Design review of a minibinder against a bacterial MarR family regulator

The binder covered a mostly helical surface on a bacterial MarR family transcriptional regulator. A tryptophan and several small residues formed one side of the patch, a helix bearing aspartate, phenylalanine, histidine and tyrosine formed the other, and a loop near the target's N terminus bordered it. All structures and binding effects described here were computed, and none was tested in the laboratory.

Target sequence: MKKHNGMRPHDVVILLKIIATDNDNWLMKDIANKLHISSSEVSESLNRSVWAGLITNDKRRVFKSALLDFIIHGLKYVYPQKPGAMVRGIKTAHSAPPLSFEIQSDQNYVWPYADGDSRGFTIEPLHPNVPKASLEDHKLYELLALLDAVRIGNTREQNLAIKELKNRIQ

Starting binder, 77 residues: GEAEVEAFADRYLDEFLAVPADDEAGRARVIERYLPDIPAAVFQRLQRRIAALPEAQKSIAKSYLFYYVLGGGPRRR

This is the structural model for those sequences.
Amino acid sequence: MKKHNGMRPHDVVILLKIIATDNDNWLMKDIANKLHISSSEVSESLNRSVWAGLITNDKRRVFKSALLDFIIHGLKYVYPQKPGAMVRGIKTAHSAPPLSFEIQSDQNYVWPYADGDSRGFTIEPLHPNVPKASLEDHKLYELLALLDAVRIGNTREQNLAIKELKNRIQ
Amino acid sequence: GEAEVEAFADRYLDEFLAVPADDEAGRARVIERYLPDIPAAVFQRLQRRIAALPEAQKSIAKSYLFYYVLGGGPRRR
């Protein structure tokens, strides 16, 4: 059957990791190692992105404008999220850089993480290894936090996140 | 072929955009007629055709396309 079963949440994480690497000679095994997933998972994820028109057929170049369109117009509907219980974790969405420098709020949002330095309402990350990968790659961290601001933010938070994503990705 | 892909995209968008803004059931019927099991070429052509729409129509057309094709629509939930 040729039916597309949809994107997986980590497909976006993988595309953003490629962008954060900012090196045309990246290898699938290095992406996999840095995200703590298998090379076959990376390959399957990139096949879904080829189908969706988010990456070239040879899997070497992300179509940045198409990815931004998906983030701006699709992400919150495809991977909806409502904040959960107060837990310890790593700040995300407007609670994380860069938006935390512009937005003051009594409400922190976090990815749950036992060794996290903050408390906040739970946002389920797009992949379980996002917190660890984000501690190891600050460029990726800020991109994923901006994604969460688009997923769960109010209009102001979303507009600021979209502006920042456009500046960083394009 | 490309002509068939283009004609499909035109028919879908003509019908989708003709549905009144407050007619969710009508929009769902158009979506169910056209969007199940589309190949990558059709999906990617739809993305390009929507990019050429007037700004007022772009956001809703993109959001529905992504939700139903990439997210699986209400059936996934």
């Amino acid at each position: 059957m040729k039916k597309h079963n949809g994107m997986r949440p980590h497909d976006v994480v993988i595309l953003l990791k490629i962008i954060a690497t900012d090196n045309d000679n990246w290898l699938m095994k290095d992406i996999a190692n840095k995200l703590h997933i298998s090379s076959s998972e990376v390959s399957e994820s990139l096949n879904r992105s080829v189908w969706a028109g988010l990456i070239t057929n040879d899997k070497r170049r992300v179509f940045k404008s198409a990815l931004l369109d998906f983030i701006i117009h699709g992400l919150k509907y495809v991977y909806p999220q409502k904040p959960g219980a107060m837990v310890r974790g790593i700040k995300t969405a407007h609670s994380a850089p860069p938006l935390s420098f512009e937005i003051q709020s009594d409400q922190n949002y976090v990815w749950p993480y036992a060794d996290g330095d903050s408390r906040g309402f739970t946002i389920e990350p797009l992949h379980p290894n996002v917190p660890k990968a984000s501690l190891e790659d600050h460029k990726l961290y800020e991109l994923l936090a901006l994604l969460d601001a688009v997923r769960i933010g109010n209009t102001r938070e979303q507009n600021l996140a979209i502006k920042e994503l456009k500046n960083r990705i394009q | 072929g490309e002509a068939e892909v283009e004609a499909f995209a035109d028919r879908y968008l003509d019908e989708f955009l003709a549905v009144p803004a407050d007619d969710e059931a009508g929009r769902a019927r158009v979506i169910e007629r056209y969007l199940p099991d589309i190949p990558a070429a059709v999906f990617q052509r739809l993305q390009r055709r929507i990019a050429a729409l007037p700004e007022a129509q772009k956001s809703i057309a993109k959001s529905y396309l992504f939700y139903y094709v990439l997210g699986g629509g209400p059936r996934r939930r």

From the binder's third helix, A40 and F43 lay against target W51, with F43 also reaching target A52. Binder Q44 hydrogen bonded to the target backbone at V50 and W51, and binder Q47 did so at A52. The binder's fourth helix ran along target D69, F70, H73, G74 and Y77. Each mutant was compared with the working design, meaning the best one up to that point, and every swap refers to a binder position.

The first mutant, D37Y, had a strongly negative predicted effect. D37, in the binder's second helix, had only grazed target K3, yet with tyrosine there the binder could not be placed reliably. Losing a negative charge near that lysine may have mattered, but so slight a contact did not explain the size of the change.

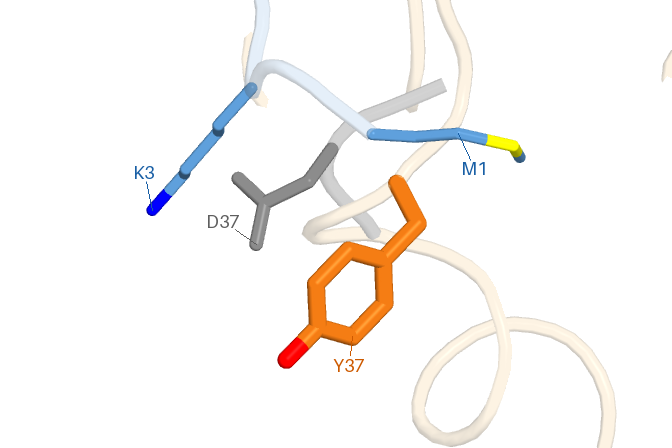
D37Y beside target M1 and K3, with the old side chain in gray, the new one in orange and target residues in blue. Throughout, dashed lines are the polar contacts of just the one model drawn; a bond that most other predictions lack is treated as absent in the text.

For Q44W+F66M+L70M, the predicted effect was also large and negative. Binder F66 had rested on target D69, F70, H73 and G74, while binder L70 had met target M7, A52 and F70. No dependable complex emerged. The mutant gave up both an aromatic ring and the hydrogen bonding amide of Q44, and the costs of the swaps could not be separated.

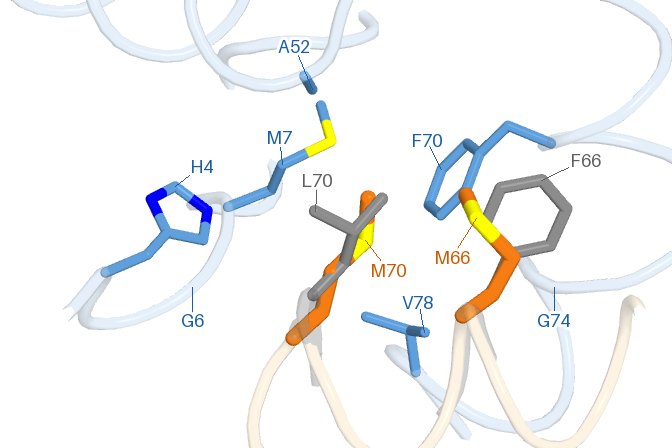
L70M and F66M overlaid on the earlier pose, near target M7, A52, F70 and G74.

V69R+G71A+R77K was predicted to have a sharply negative effect. Binder V69 had leaned on target W51, G71 had brushed target V78, and R77 had lacked a steady partner. The mutant's position was uncertain. Putting a long, charged arginine where a compact valine met the tryptophan was one plausible cause.

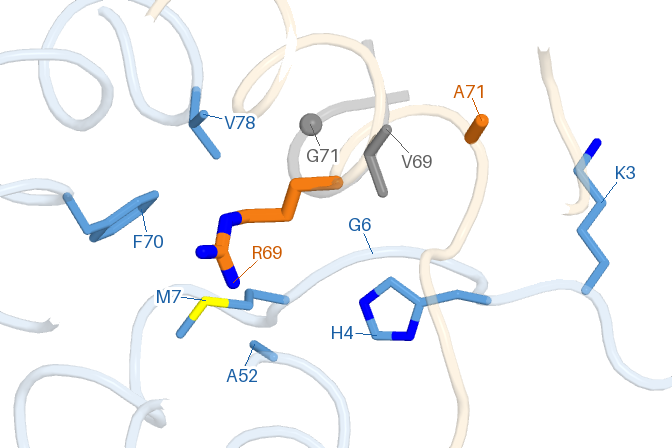
V69R and G71A overlaid on the earlier pose, with target M7, A52, F70 and V78.

With Q44N+L70S+R77Y, the predicted effect was heavily negative, and the binding geometry was unresolved. Asparagine retains an amide but is shorter than glutamine, so it may have fallen short of the target backbone at V50 and W51. Serine would also remove most of the nonpolar surface that binder L70 had offered to target M7, A52 and F70.

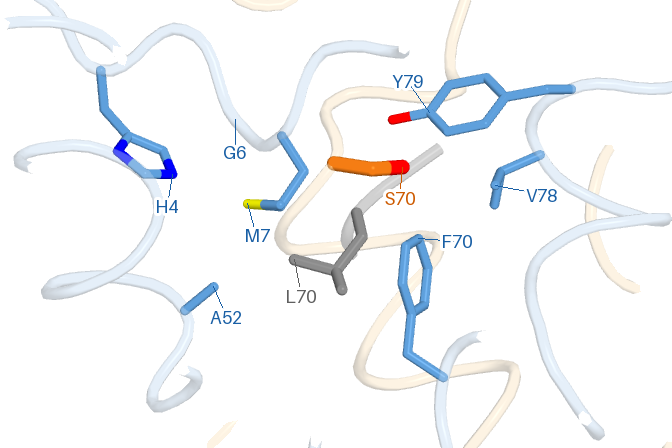
L70S among target M7, A52, F70 and V78.

A40Y+Q44F+R77W gave a strongly negative predicted effect. Binder A40 and Q44 had both sat close to target W51, and each became a bulky aromatic residue. Crowding was a reasonable suspicion, although there was no trustworthy arrangement of the mutant in which to check it.

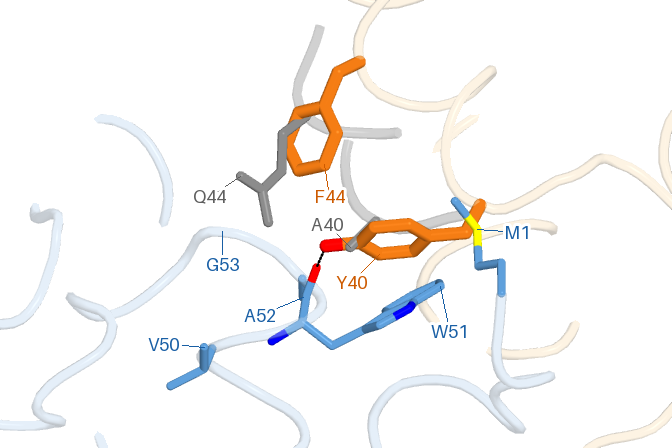
Q44F and A40Y facing target V50, W51, A52 and G53.

The predicted effect of V5I+P39A+Q44M was positive, and this mutant became the working design. Binder M44 kept the contact with target G53 but lost glutamine's hydrogen bonds to the target backbone. Binder Q47 also lost its bond to target A52, while binder L70 gained contact with target W51. Binder position 5 had no steady target contact, and position 39 only skimmed W51 before and after. The contacts did not clearly account for the gain, and no single swap could be credited.

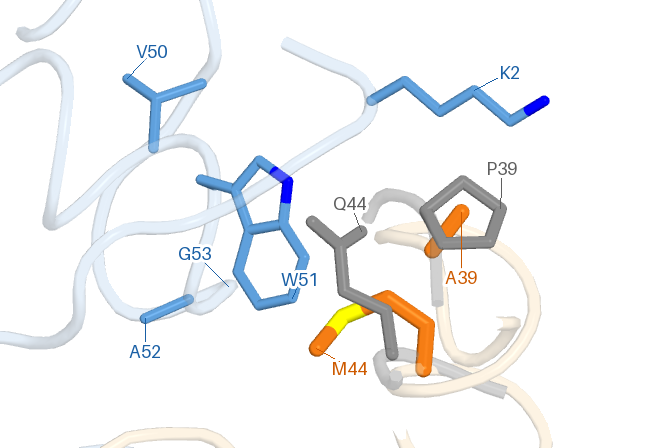
Q44M and P39A near target V50, W51, A52 and G53.

Against this new working design, A40T+F43M+Y67R had a large negative predicted effect. The swaps disturbed both sides of the patch, where binder A40 and F43 had met target W51 and binder Y67 had met target Y77. The mutant found no convincing placement, possibly because flexible chains were poor substitutes for the two rings.

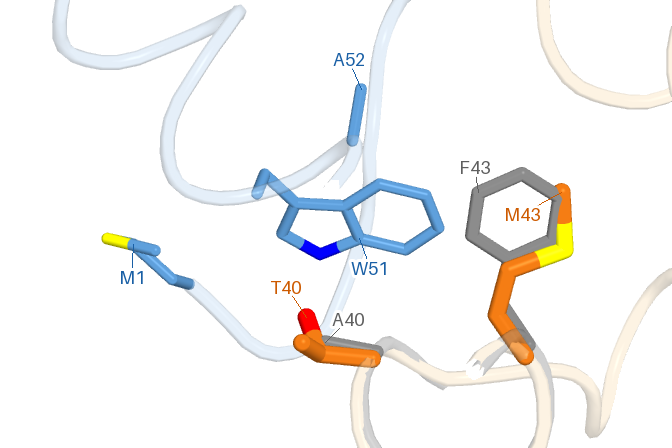
A40T and F43M overlaid on the earlier pose, beside target W51 and A52.

Q47R+F66Y+L70F came out strongly negative in the prediction, with no reliable complex. Binder Q47 had been only lightly in touch with target A52, whereas binder F66 and L70 had fitted closely against target F70 and its surroundings. An added hydroxyl and a larger, rigid ring may have exceeded the room available there.

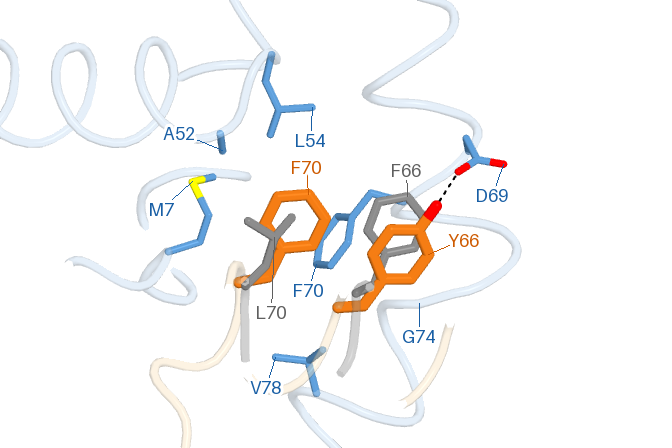
L70F and F66Y with target M7, A52, D69, F70 and G74.

For A40L+Y67L+R77Y, the predicted effect was markedly negative. Binder L40 still lay against target W51, and L67 against target Y77. In the working design, binder R77 had hydrogen bonded to the backbone of target V78, and its tyrosine replacement held no steady contact. That loss or a poorer fit of either leucine could have contributed, since touching the same partner does not ensure an equally good fit.

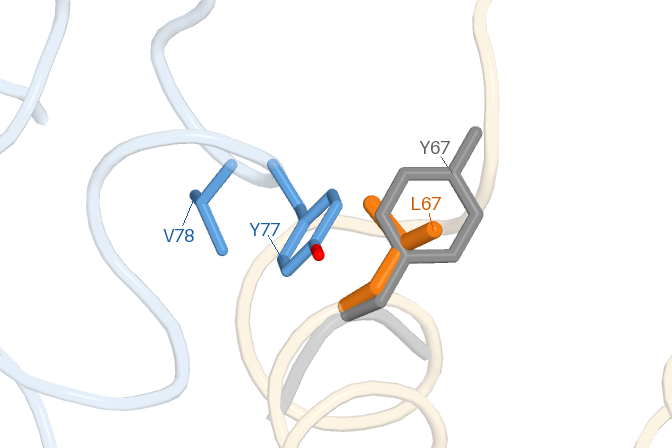
Y67L beside target Y77 and V78.

S63K+F66L+L70Y produced a large negative predicted effect. Binder S63 had hydrogen bonded to the backbone of target H73 and nestled against target Y77, a close approach that probably suited a small residue. With the nonpolar contacts of binder F66 and L70 reshaped as well, the mutant could not be positioned with confidence.

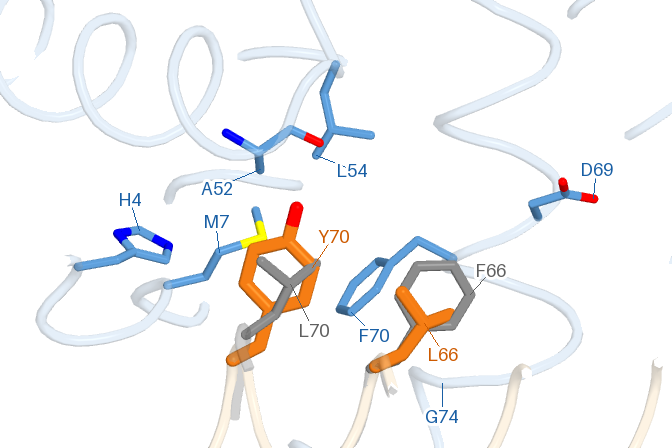
L70Y and F66L overlaid on the earlier pose, near target M7, A52, D69 and F70.

The single swap V69I had a strongly negative predicted effect. Isoleucine contacted target W51 just as valine had, so the contacts offered no explanation. The extra carbon may have upset the spacing between the binder helix and the tryptophan. Even this conservative change was costly in the model.

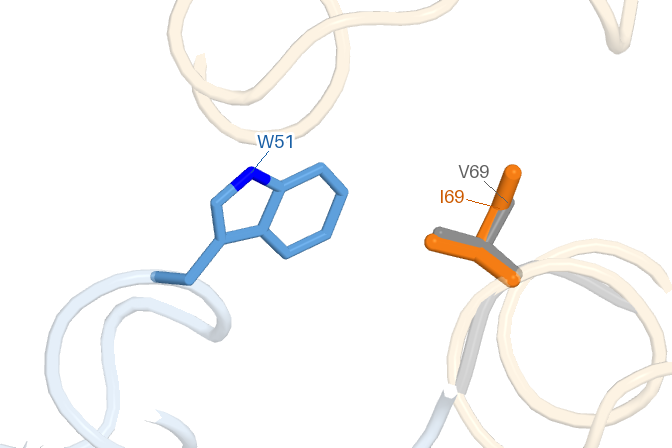
V69I next to target W51.

A39T+A40I+V69E was predicted to have a severely negative effect, and its placement was unsettled. All three binder positions had bordered target W51, although A39 made only glancing contact. Branched side chains in place of the alanines, or a carboxylate in place of valine, may have spoiled the fit around the ring.

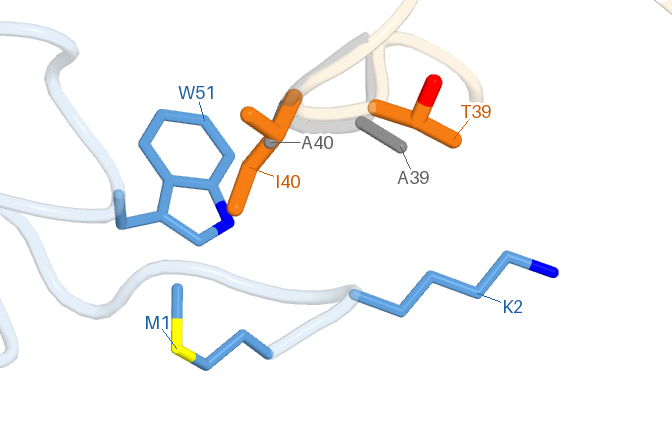
A40I and A39T overlaid on the earlier pose, with target M1, K2 and W51.

The predicted effect of S59F+F66P+R77K was large and negative. Binder S59 had hydrogen bonded to target H73, and binder R77 to the backbone of target V78. No credible complex remained. Proline was a natural suspect because it removed the broad contact of F66 and tends to disrupt helices, but it was not tried alone.

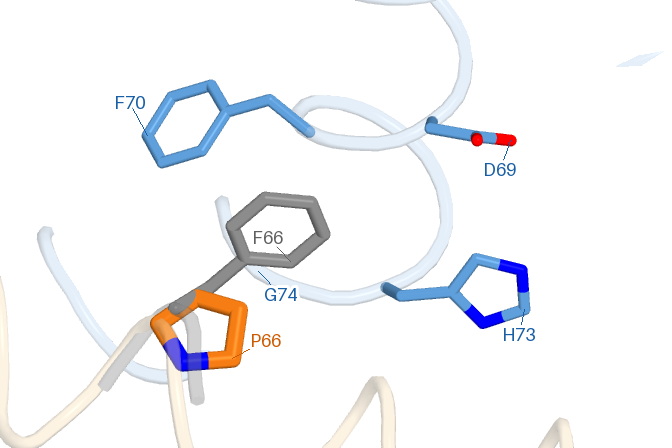
F66P overlaid on the earlier pose, opposite target D69, F70, H73 and G74.

With A40Y+F43V+L70Y, the prediction was strongly negative and gave no dependable binding arrangement. Valine shortened the side chain with which binder F43 had reached target W51 and A52, while the tyrosines added bulk beside target W51 and M7. The combination may have left a gap in one place and crowding in others.

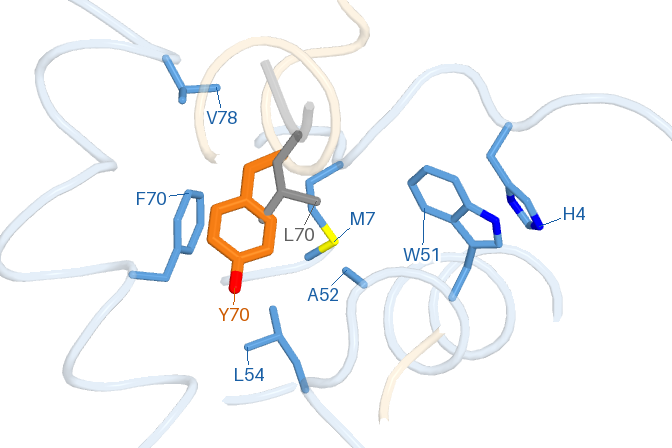
L70Y among target M7, W51, A52 and F70.

F43Y+F66I+G71Y likewise had a large negative predicted effect. It added a hydroxyl near target W51 and A52, removed the ring that had lain over target G74, and introduced a large side chain where glycine had just reached target V78. Any of these might have interfered, and the mutant's geometry was too uncertain to distinguish them.

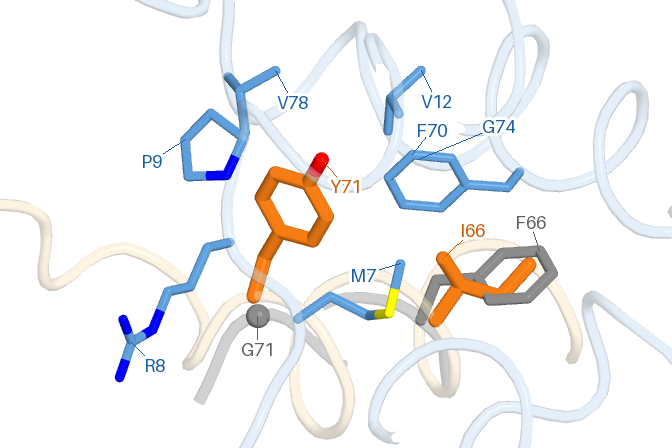
F66I and G71Y near target M7, F70, G74 and V78.

The single swap K62F had a strongly positive predicted effect and was carried into the working design. Lysine had contacted target D69 and H73 and formed a salt bridge with D69. Phenylalanine kept both neighbors without the salt bridge, suggesting that a flat ring against the histidine was worth more than the charge pair, which often contributes little when exposed to water. Elsewhere, binder Q47 regained its bond to the backbone of target A52, binder S63 lost its bond to target H73, and binder L70 lost contact with target W51 and A52. A small shift of the whole binder may therefore have played a part.

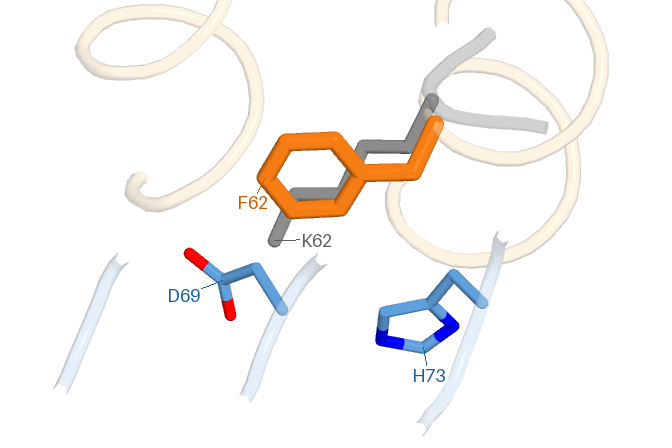
K62F beside target D69 and H73.

For A39D, the predicted effect was essentially neutral, and the swap was not kept. Alanine had grazed target W51, whereas aspartate rested against target M1. This binder loop position apparently tolerated a charge, but the new contact brought no evident benefit.

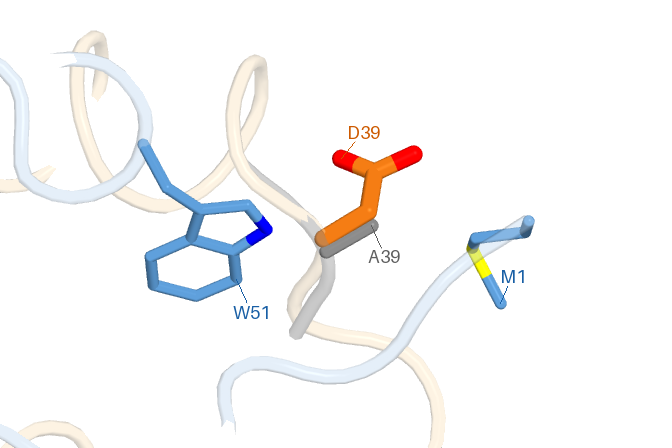
A39D with target M1 and W51.

D10S+M44Q+S59H had a positive predicted effect and became the working design. Restoring binder Q44 recovered the hydrogen bonds to the backbone of target V50 and W51 while retaining contact with G53. Binder S59 had by then only brushed target H73, but histidine lay against it and hydrogen bonded to both target H73 and Y77. Binder position 10 had no steady target contact in either form. The added polar contacts were a plausible source of the gain, though the share of each swap was unknown.

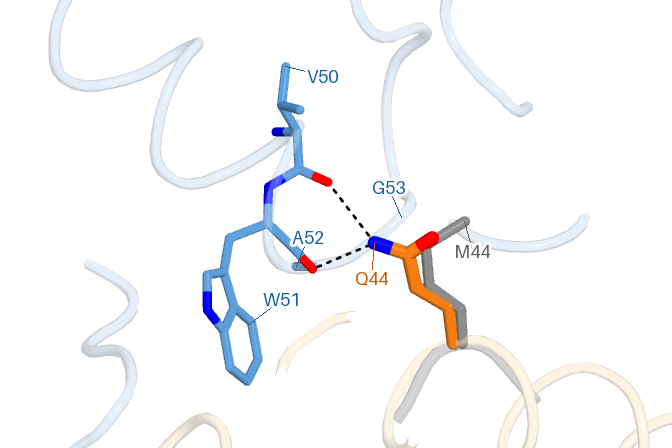
M44Q facing target V50, W51, A52 and G53.

That mutant was the best design overall. It differed from the start by V5I+D10S+P39A+S59H+K62F, its interface was modeled with confidence, and the combined predicted effect was strongly positive.

Final binder sequence: GEAEIEAFASRYLDEFLAVPADDEAGRARVIERYLPDIAAAVFQRLQRRIAALPEAQKHIAFSYLFYYVLGGGPRRR

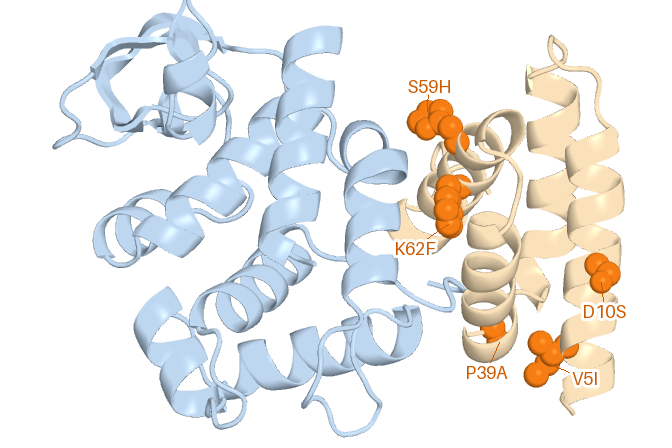
The whole final complex, with the target in pale blue, the binder in pale orange and side chains that differ from the start as orange spheres.

Taken together, the predictions favored a close nonpolar fit around target W51, supplied by a small A40, an aromatic F43 and a compact V69 on the binder. Of these, only valine was examined alone. Beside that cluster, binder Q44 and Q47 offered amides long enough to reach the target backbone from V50 to A52. Glutamine at 44 was not indispensable, since methionine there also appeared in an improved design.

Across the rest of the patch, the predictions favored binder F66 over target F70 and G74, a small S63 and an aromatic Y67 against target Y77, and binder L70 against target M7 and F70, with its backbone hydrogen bonded to that of M7. The clearest predicted gain came near target H73, from phenylalanine at binder position 62. Histidine at binder position 59 complemented it with a ring capable of hydrogen bonding, though its support came from a combined mutant.

The predictions argued against tyrosine at binder position 37 and against even modest enlargement at 69. Every mutant that altered binder A40, F43, F66, Y67, L70 or G71 also fared much worse, always alongside other swaps, so those results supported preserving the group without establishing that each member was essential. Overall, they favored leaving that core intact and presenting aromatic side chains to the surface around target H73.